Fitting an antibody to a Rhodococcus DUF3263 protein

The surface covered here is a loop and its flanking helices, where aromatic side chains lie among charged ones. It belongs to a DUF3263 domain-containing protein from Rhodococcus, and the binder is an antibody Fv. Every structure and binding effect described is computed, not measured.

Target: MPDIDHSMITFAKRWSPYGGGDEYILPEFGITPMLFYQRLHTTLERKFVEGLDLTTRLSLREFCARKLARNTVRVE

Starting design: VH: EVQLVESGGGLVQPGGSLRLSCAASGFTSSNPASHWVRQAPGKGLEWVAYINPNAGTIYYADSVKGRFTISADTSKNTAYLQMNSLRAEDTAVYYCARPNPKNMSPALAYWGQGTLVTVSS VL: DIQMTQSPSSLSASVGDRVTITCRASQSIDDELAWYQQKPGKAPKLLIYSTDSLQSGVPSRFSGSRSGTDFTLTISSLQPEDFATYYCQQYGAMPLTFGQGTKVEIK

Predicted starting complex, target first:
């Protein structure tokens, strides 16, 4: 059984080409999309992930950052 | 019961336009993320376009970029494919398709019956 | 783009035979591979997703497997209702791509 970080990475790899699977995050992980992307972004910044090449890791980090920025953009 | 129903196919001359619709029912999600897949007579399957309106994500196959526009009306749970500058090679049955959320997979579990587009001079 | 090379293009087999169809991806797609069955005049039907996960309602005689970028659909004991065309499809990267199809005919 993979740990929670591996499950979140697998999910993000699967859905990021599709713009994310945001509507599935709460049912499958029990957390909000915002919290999901916060945790995933932190994980991808701070530690080696077995079986994840550098290109994919950087792409997923950027995807998480874009998701997080969309939820924090100030209206002017 | 989950259903996808395509409409809008027909006969059109080269250079003409058609608009296809894919009406979905029985889905519990308000997200009408949808694919279009086509099949020329006697040929294999070709993916055409994808939209996820909630994420603002759209992709097209190279063969249709600039000529086809995919869109969605989330209030009607309906996706559309606007096809302009049609060519003979666009002749095909057009299917709309969606994943099943319960599978946790983008694989296309739901398909409509298809609508035939014939482009003939 | 990721090319999916499917083989054979057609085959003939008898009821009860074990049938295998293969599909090779031109680059890594992890396990993000689906198999579809299509009968004449009908929409494709999902059989297998994620390489080896059986879609609900699909008989257990269908199975999938993988070795690297080589994927296999197996029908363990061919039934009369299994003559159809089968397609593999990768869904790991845009654009989505299908194999060319394999027509299975009953001998």
């Amino acid at each position: 059984m993979p740990d929670i970080d591996h499950s979140m990475i697998t999910f993000a790899k699967r859905w990021s080409p599709y713009g994310g699977g945001d509507e599935y995050i709460l049912p499958e992980f029990g957390i909000t999309p915002m919290l999901f992307y916060q945790r995933l972004h932190t994980t991808l910044e701070r530690k080696f992930v077995e079986g994840l090449d550098l290109t994919t890791r950087l792409s997923l980090r950027e995807f998480c950052a874009r998701k997080l920025a969309r939820n924090t953009v100030r209206v002017e | 019961e989950v259903q996808l129903v395509e409409s809008g196919g027909g006969l059109v001359q080269p250079g003409g336009s058609l608009r296809l619709s894919c009406a979905a029912s029985g889905f519990t999600s308000s997200n009408p993320a949808s694919h279009w897949v086509r099949q020329a007579p006697g040929k294999g399957l070709e993916w055409v376009a994808y939209i996820n309106p909630n994420a603002g994500t759209i992709y097209y196959a190279d063969s249709v970029k600039g000529r086809f526009t995919i869109s969605a009306d989330t209030s009607k749970n309906t996706a559309y494919l606007q096809m302009n500058s049609l060519r003979a090679e666009d002749t095909a049955v057009y299917y709309c398709a969606r994943p099943n959320p319960k599978n946790m997979s983008p694989a296309l579990a739901y398909w409509g019956q298809g609508t035939l587009v014939t482009v003939s001079s | 783009d990721i090319q999916m090379t499917q083989s054979p293009s057609s085959l003939s087999a008898s009821v009860g035979d074990r049938v295998t169809i293969t599909c090779r991806a031109s680059q890594s797609i992890d396990d993000e591979l689906a198999w579809y069955q299509q009968k004449p005049g009908k929409a494709p039907k999902l059989l297998i997703y994620s390489t080896d996960s059986l879609q609900s309602g699909v008989p257990s005689r269908f199975s999938g497997s993988r070795s690297g970028t080589d994927f296999t659909l197996t029908i363990s004991s061919l039934q009369p209702e299994d003559f159809a065309t089968y397609y593999c499809q990768q869904y790991g990267a845009m654009p989505l791509t299908f194999g060319q199809g394999t027509k299975v005919e009953i001998k």

Numbering runs sequentially along each chain. Binder residues are marked VH or VL, and each design is made from, and compared with, the current lead, at first the starting design.

Is VH T57E predicted to bind better than, worse than or the same as the current lead? Worse. VH Thr57, in CDR-H2, rests against target Tyr18 and Gly19 in the loop. With glutamate the complex cannot be modelled reliably, perhaps because a long, charged side chain suits this close approach poorly.

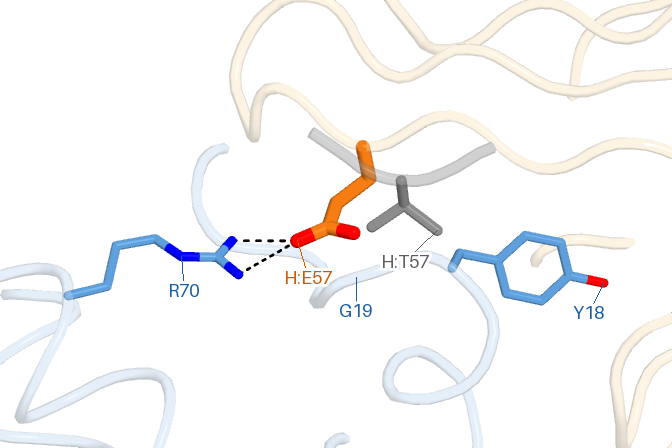
VH T57E near target Tyr18, Gly19 and Arg70, with the old side chain gray, the new one orange and target residues blue. Only one of the repeated predictions is pictured each time, with dashes for its possible hydrogen bonds; some don't hold up in repeat predictions, and the text doesn't count them.

Would VH Y50P make a stronger or weaker binder? Much weaker, by prediction. VH Tyr50, also in CDR-H2, lies against target Tyr18 and hydrogen-bonds to its backbone. Proline has neither the aromatic ring nor the hydroxyl, and no dependable binding arrangement emerges.

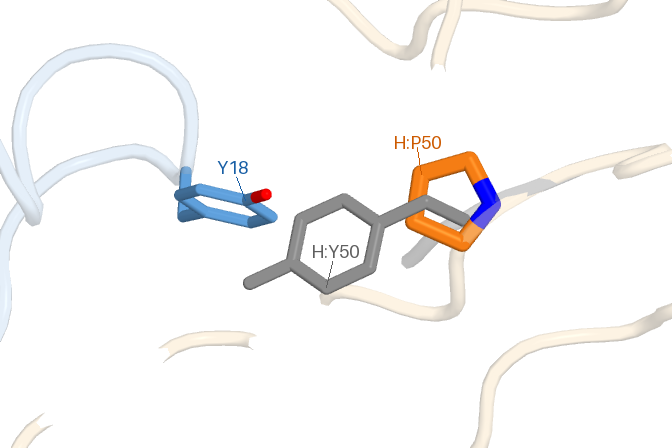
VH Y50P, laid onto the earlier design's pose, beside target Tyr18.

Does VH P101A impair binding? No, predicted binding stays about level. Proline and alanine at this CDR-H3 position both touch target Tyr24, so a small nonpolar side chain seems sufficient. The lead keeps proline.

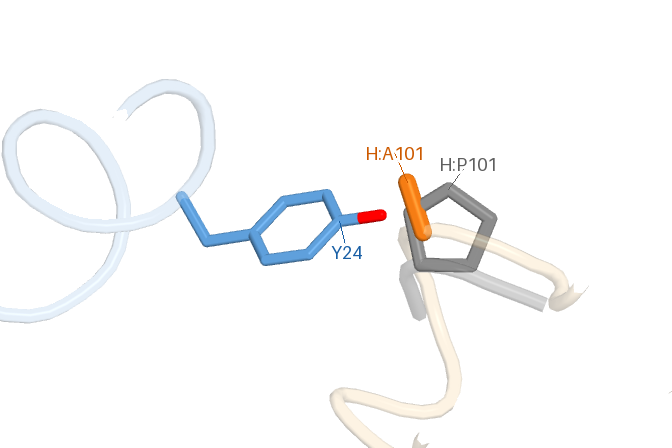
VH P101A beside target Tyr24.

Is VH T57S a gain, a loss or neutral? A large predicted loss. Serine keeps threonine's hydroxyl but lacks its methyl group, and the fit against target Tyr18 and Gly19 gives way to an uncertain placement. The branched shape may matter more than the hydroxyl.

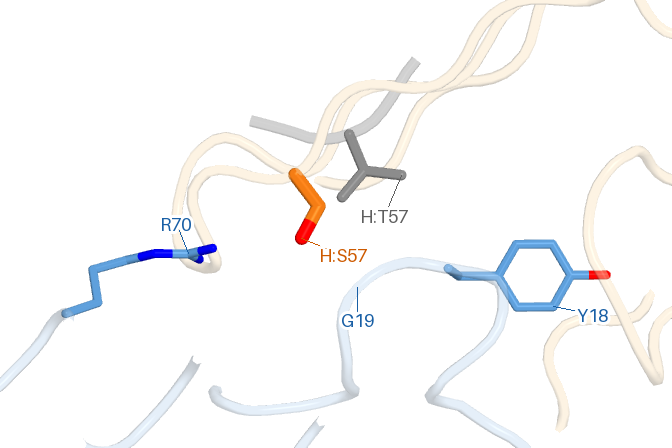
VH T57S near target Tyr18, Gly19 and Arg70.

What is the call on VH T57N: keep, cut or indifferent? Cut; predicted binding worsens sharply. Asparagine puts a polar amide where threonine meets target Tyr18 and Gly19, and again the binder has no trustworthy placement. Like glutamate and serine, it lacks a branch next to the backbone.

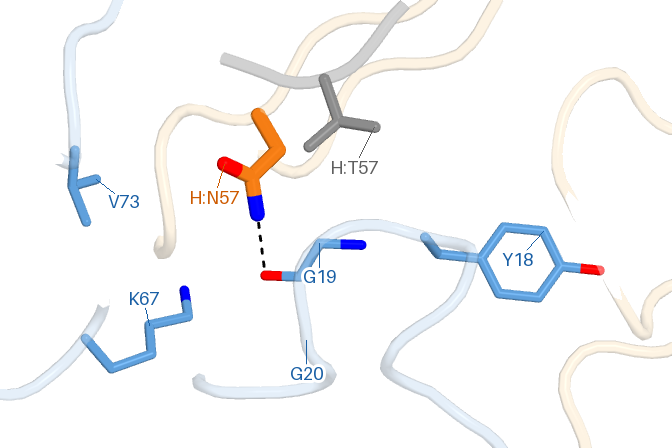
VH T57N near target Tyr18, Gly19, Gly20 and Lys67.

Is VH T57V neutral for binding? No, it is predicted to be beneficial, and it becomes the current lead. Valine keeps threonine's shape with a methyl in place of the hydroxyl. It still meets target Gly19 but no longer Tyr18, so contacts alone do not explain the gain. Together, the swaps here suggest a preference for a compact, branched, nonpolar side chain.

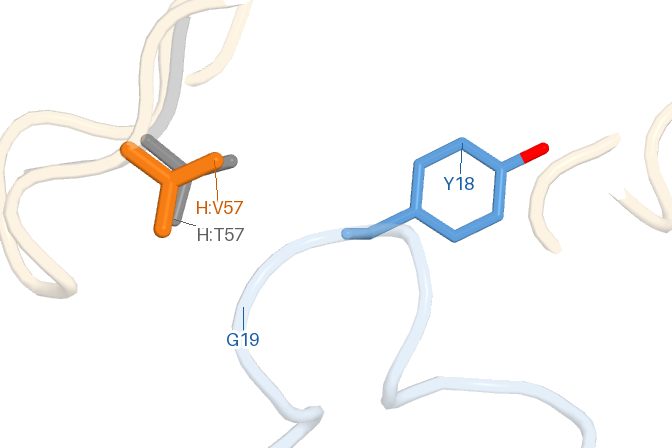
VH T57V beside target Tyr18 and Gly19.

How does VH P53N compare with the current lead? It is predicted to bind worse. Neither residue at this CDR-H2 position makes lasting contact with the target, but neighbouring VH Asn52 loses its hydrogen bond to the backbone of target Tyr18. Proline's rigidity probably helps hold that neighbour in place.

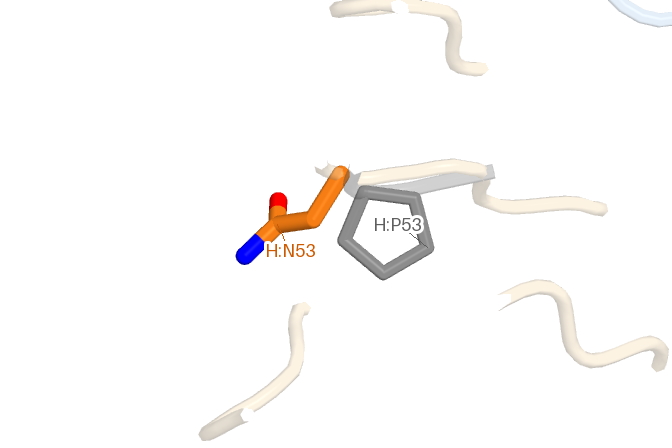
VH P53N, with no target residue close enough to draw.

With VH Y50R, is the binder stronger or weaker? Far weaker in the prediction. Arginine can donate hydrogen bonds, but it is flexible and charged, and the complex no longer settles convincingly. It apparently cannot replace tyrosine's ring and hydrogen bond at target Tyr18.

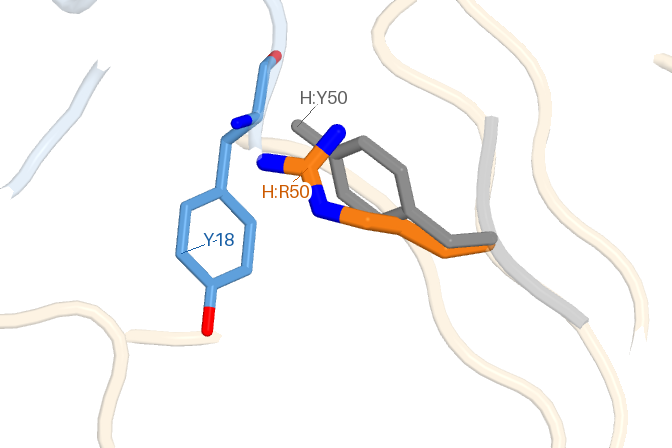
VH Y50R, laid onto the earlier design's pose, next to target Tyr18.

Does VL Y91T impair binding? No, it improves predicted binding and joins the lead. This CDR-L3 position hydrogen-bonds to target Tyr18 through its own backbone, and threonine preserves that bond. Meanwhile VL Asp31 and Glu32 in CDR-L1 gain salt bridges to target Arg14. Removing the bulky ring may let these acids reach the arginine.

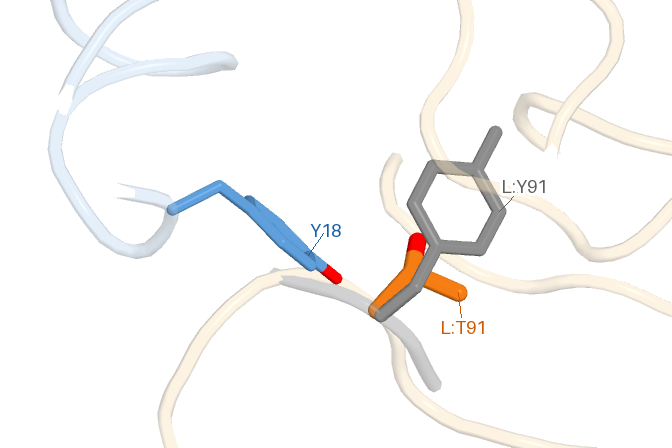
VL Y91T beside target Tyr18.

Should VH Y59R be labelled gain, loss or neutral? Neutral, as computed. VH Tyr59 in CDR-H2 only grazes target Pro17, and arginine finds no consistent partner. So little contact seems to leave little to lose, and the swap is set aside.

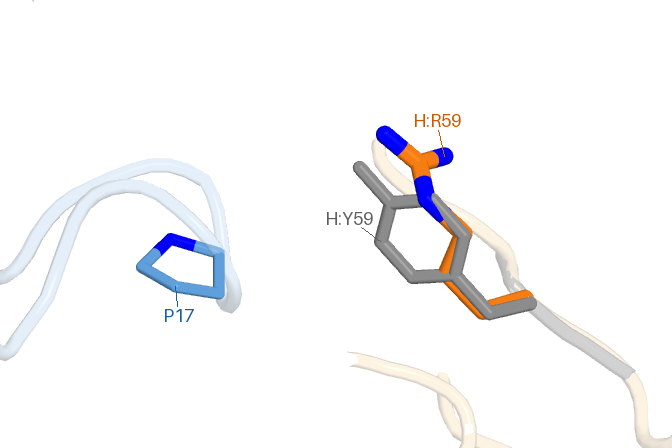
VH Y59R near target Pro17.

Keep, cut or indifferent for VH S29I? Indifferent; predicted binding is flat, so the lead stands. Neither side chain at this CDR-H1 position holds on to the target, but contacts shift elsewhere. VH Pro32 now touches target Glu23 and VH Asn52 hydrogen-bonds to it, while VH His35 leaves target Tyr18. These changes may cancel.

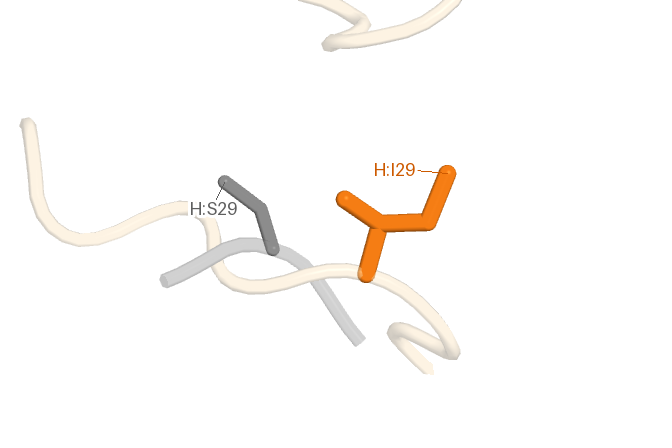
VH S29I, with the old binder laid onto the new pose and no target residue near enough to draw.

Is VH P99I a neutral change? No, it is beneficial by prediction, and this design becomes the current lead. VH Pro99 in CDR-H3 has no stable target contact, whereas isoleucine reaches target Trp15. The larger hydrophobic side chain plausibly helps by covering part of the tryptophan ring.

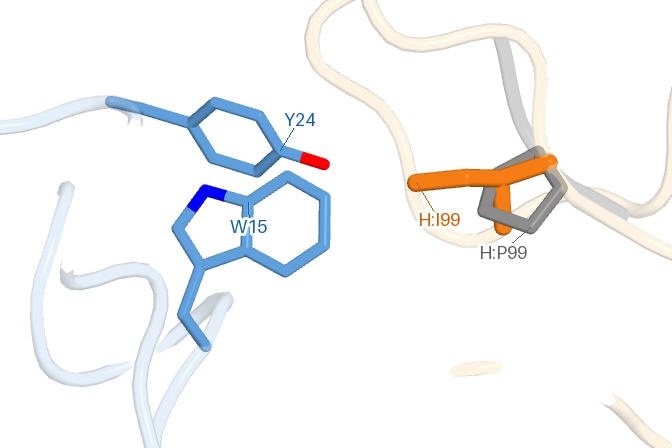
VH P99I near target Trp15 and Tyr24.

Is VH S105E better, worse or the same? Worse for predicted binding. VH Ser105 in CDR-H3 just brushes target Trp15, while glutamate lies against target Arg14 and forms a salt bridge with it. However, VH Met104 loses both its backbone hydrogen bond to that arginine and its contact with target Phe11, and VH Asn31 no longer nestles against target Glu23. The new charge pair seems to cost more than it brings.

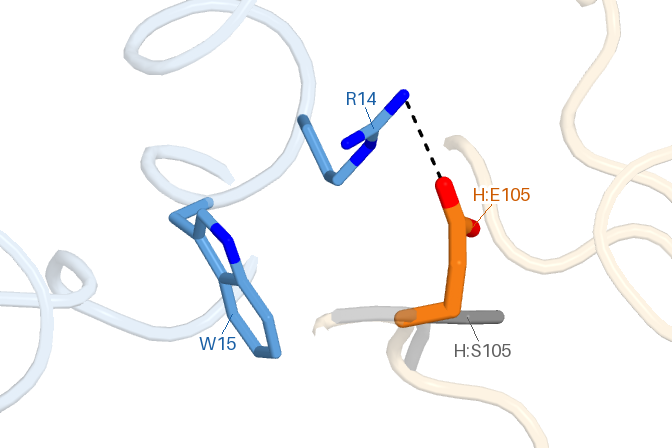
VH S105E beside target Arg14 and Trp15.

Would you call the VH M104K design stronger or weaker? Neither; predicted binding is comparable, and methionine stays. Lysine gives up this CDR-H3 residue's nonpolar contacts with target Phe11 and Tyr24 but forms a salt bridge with target Glu28. The backbone hydrogen bond to target Arg14 survives, and the exchange appears roughly even.

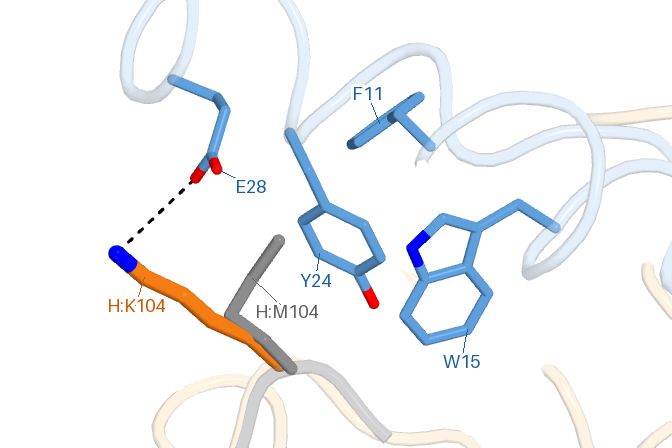
VH M104K among target Phe11, Trp15, Tyr24 and Glu28.

Does VH Y50N impair binding? Yes, severely, according to the prediction. The shorter asparagine hardly reaches target Tyr18 and loses the hydrogen bond to its backbone. VH Asn31 in CDR-H1 also loses its hold on target Glu23 and Tyr24. With proline and arginine faring similarly, tyrosine looks like an anchor for the wider interface.

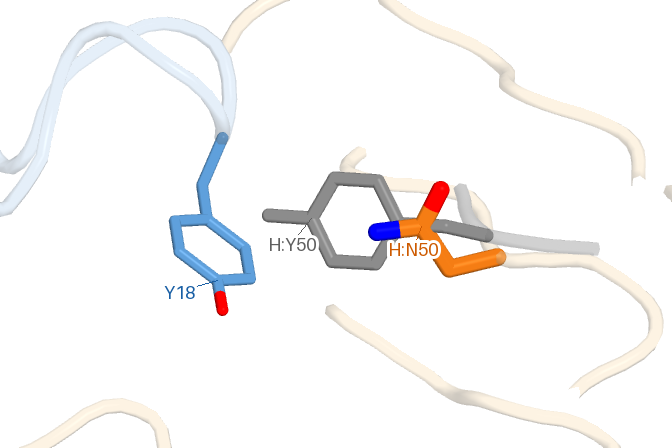
VH Y50N beside target Tyr18.

Gain, loss or neutral for VH N52W? A predicted loss. Tryptophan at this CDR-H2 position spreads over target Gly19, Gly20 and Asp22 but drops asparagine's hydrogen bond to the backbone of target Tyr18. VH Asn54 gains a hydrogen bond to target Glu23 and VH Tyr59 meets target Tyr18, yet VH Asn31 lets go of target Glu23 and Tyr24. The added bulk seems a poor trade for the original hydrogen bonds.

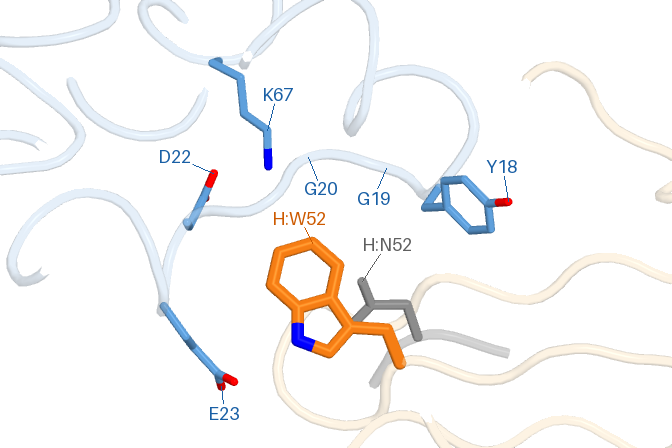
VH N52W near target Tyr18, Gly19, Gly20, Asp22 and Glu23.

What is the call on VL A93S? Indifferent; computed binding is about unchanged, and alanine stays. VL Ala93 in CDR-L3 only skims target Pro17, and serine's hydroxyl finds no regular partner, suggesting that this position contributes little.

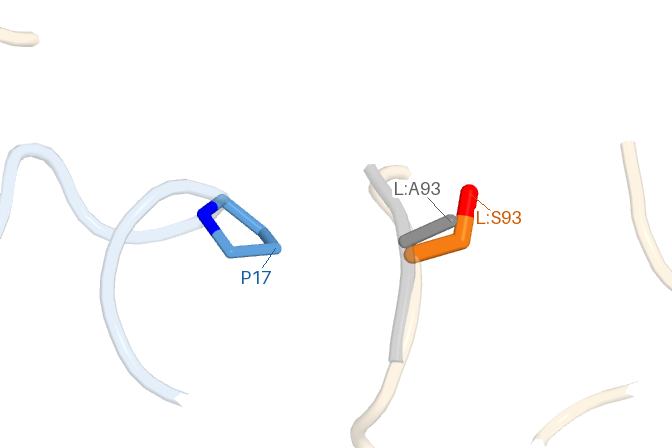
VL A93S near target Pro17.

The best design overall carries VH T57V/P99I and VL Y91T. It is predicted to bind far better than the starting design, with a confidently modelled interface.

Final design: VH: EVQLVESGGGLVQPGGSLRLSCAASGFTSSNPASHWVRQAPGKGLEWVAYINPNAGVIYYADSVKGRFTISADTSKNTAYLQMNSLRAEDTAVYYCARINPKNMSPALAYWGQGTLVTVSS VL: DIQMTQSPSSLSASVGDRVTITCRASQSIDDELAWYQQKPGKAPKLLIYSTDSLQSGVPSRFSGSRSGTDFTLTISSLQPEDFATYYCQQTGAMPLTFGQGTKVEIK

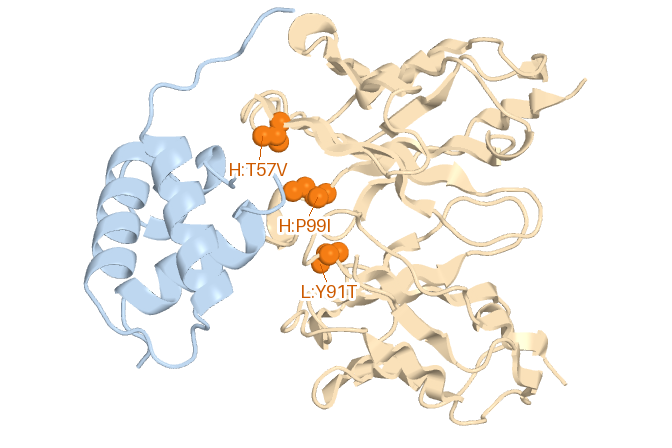
The whole final complex, with the target pale blue, the binder pale orange and side chains that differ from the start as orange spheres.

The predictions favor a binder built around target Tyr18. VH Tyr50 and Asn52 hydrogen-bond to its backbone, the backbone of VL Thr91 adds another bond, and VH His35, VH Pro106, VL Met94 and VL Leu96 surround it. Tyrosine is preferred at VH 50 and asparagine at VH 52, apparently supported by VH Pro53. Beside target Gly19, VH 57 does best with compact, branched valine.

On the helices, the predictions favor hydrophobic isoleucine at VH 99 against target Trp15, and accept either proline or alanine at VH 101 against target Tyr24. VH Asn31 hydrogen-bonds to target Glu23 and Tyr24, while VH 104 can use methionine or lysine. Acidic VL Asp30 pairs with target Lys13, and VL Asp31 and Glu32 pair with target Arg14, contacts that appear with the smaller threonine at VL 91.

The predictions argue against replacing VH Tyr50 or Pro53, putting glutamate, serine or asparagine at VH 57, and adding tryptophan's bulk at VH 52 or glutamate at VH 105. A new contact offers little when it displaces the hydrogen bonds already there.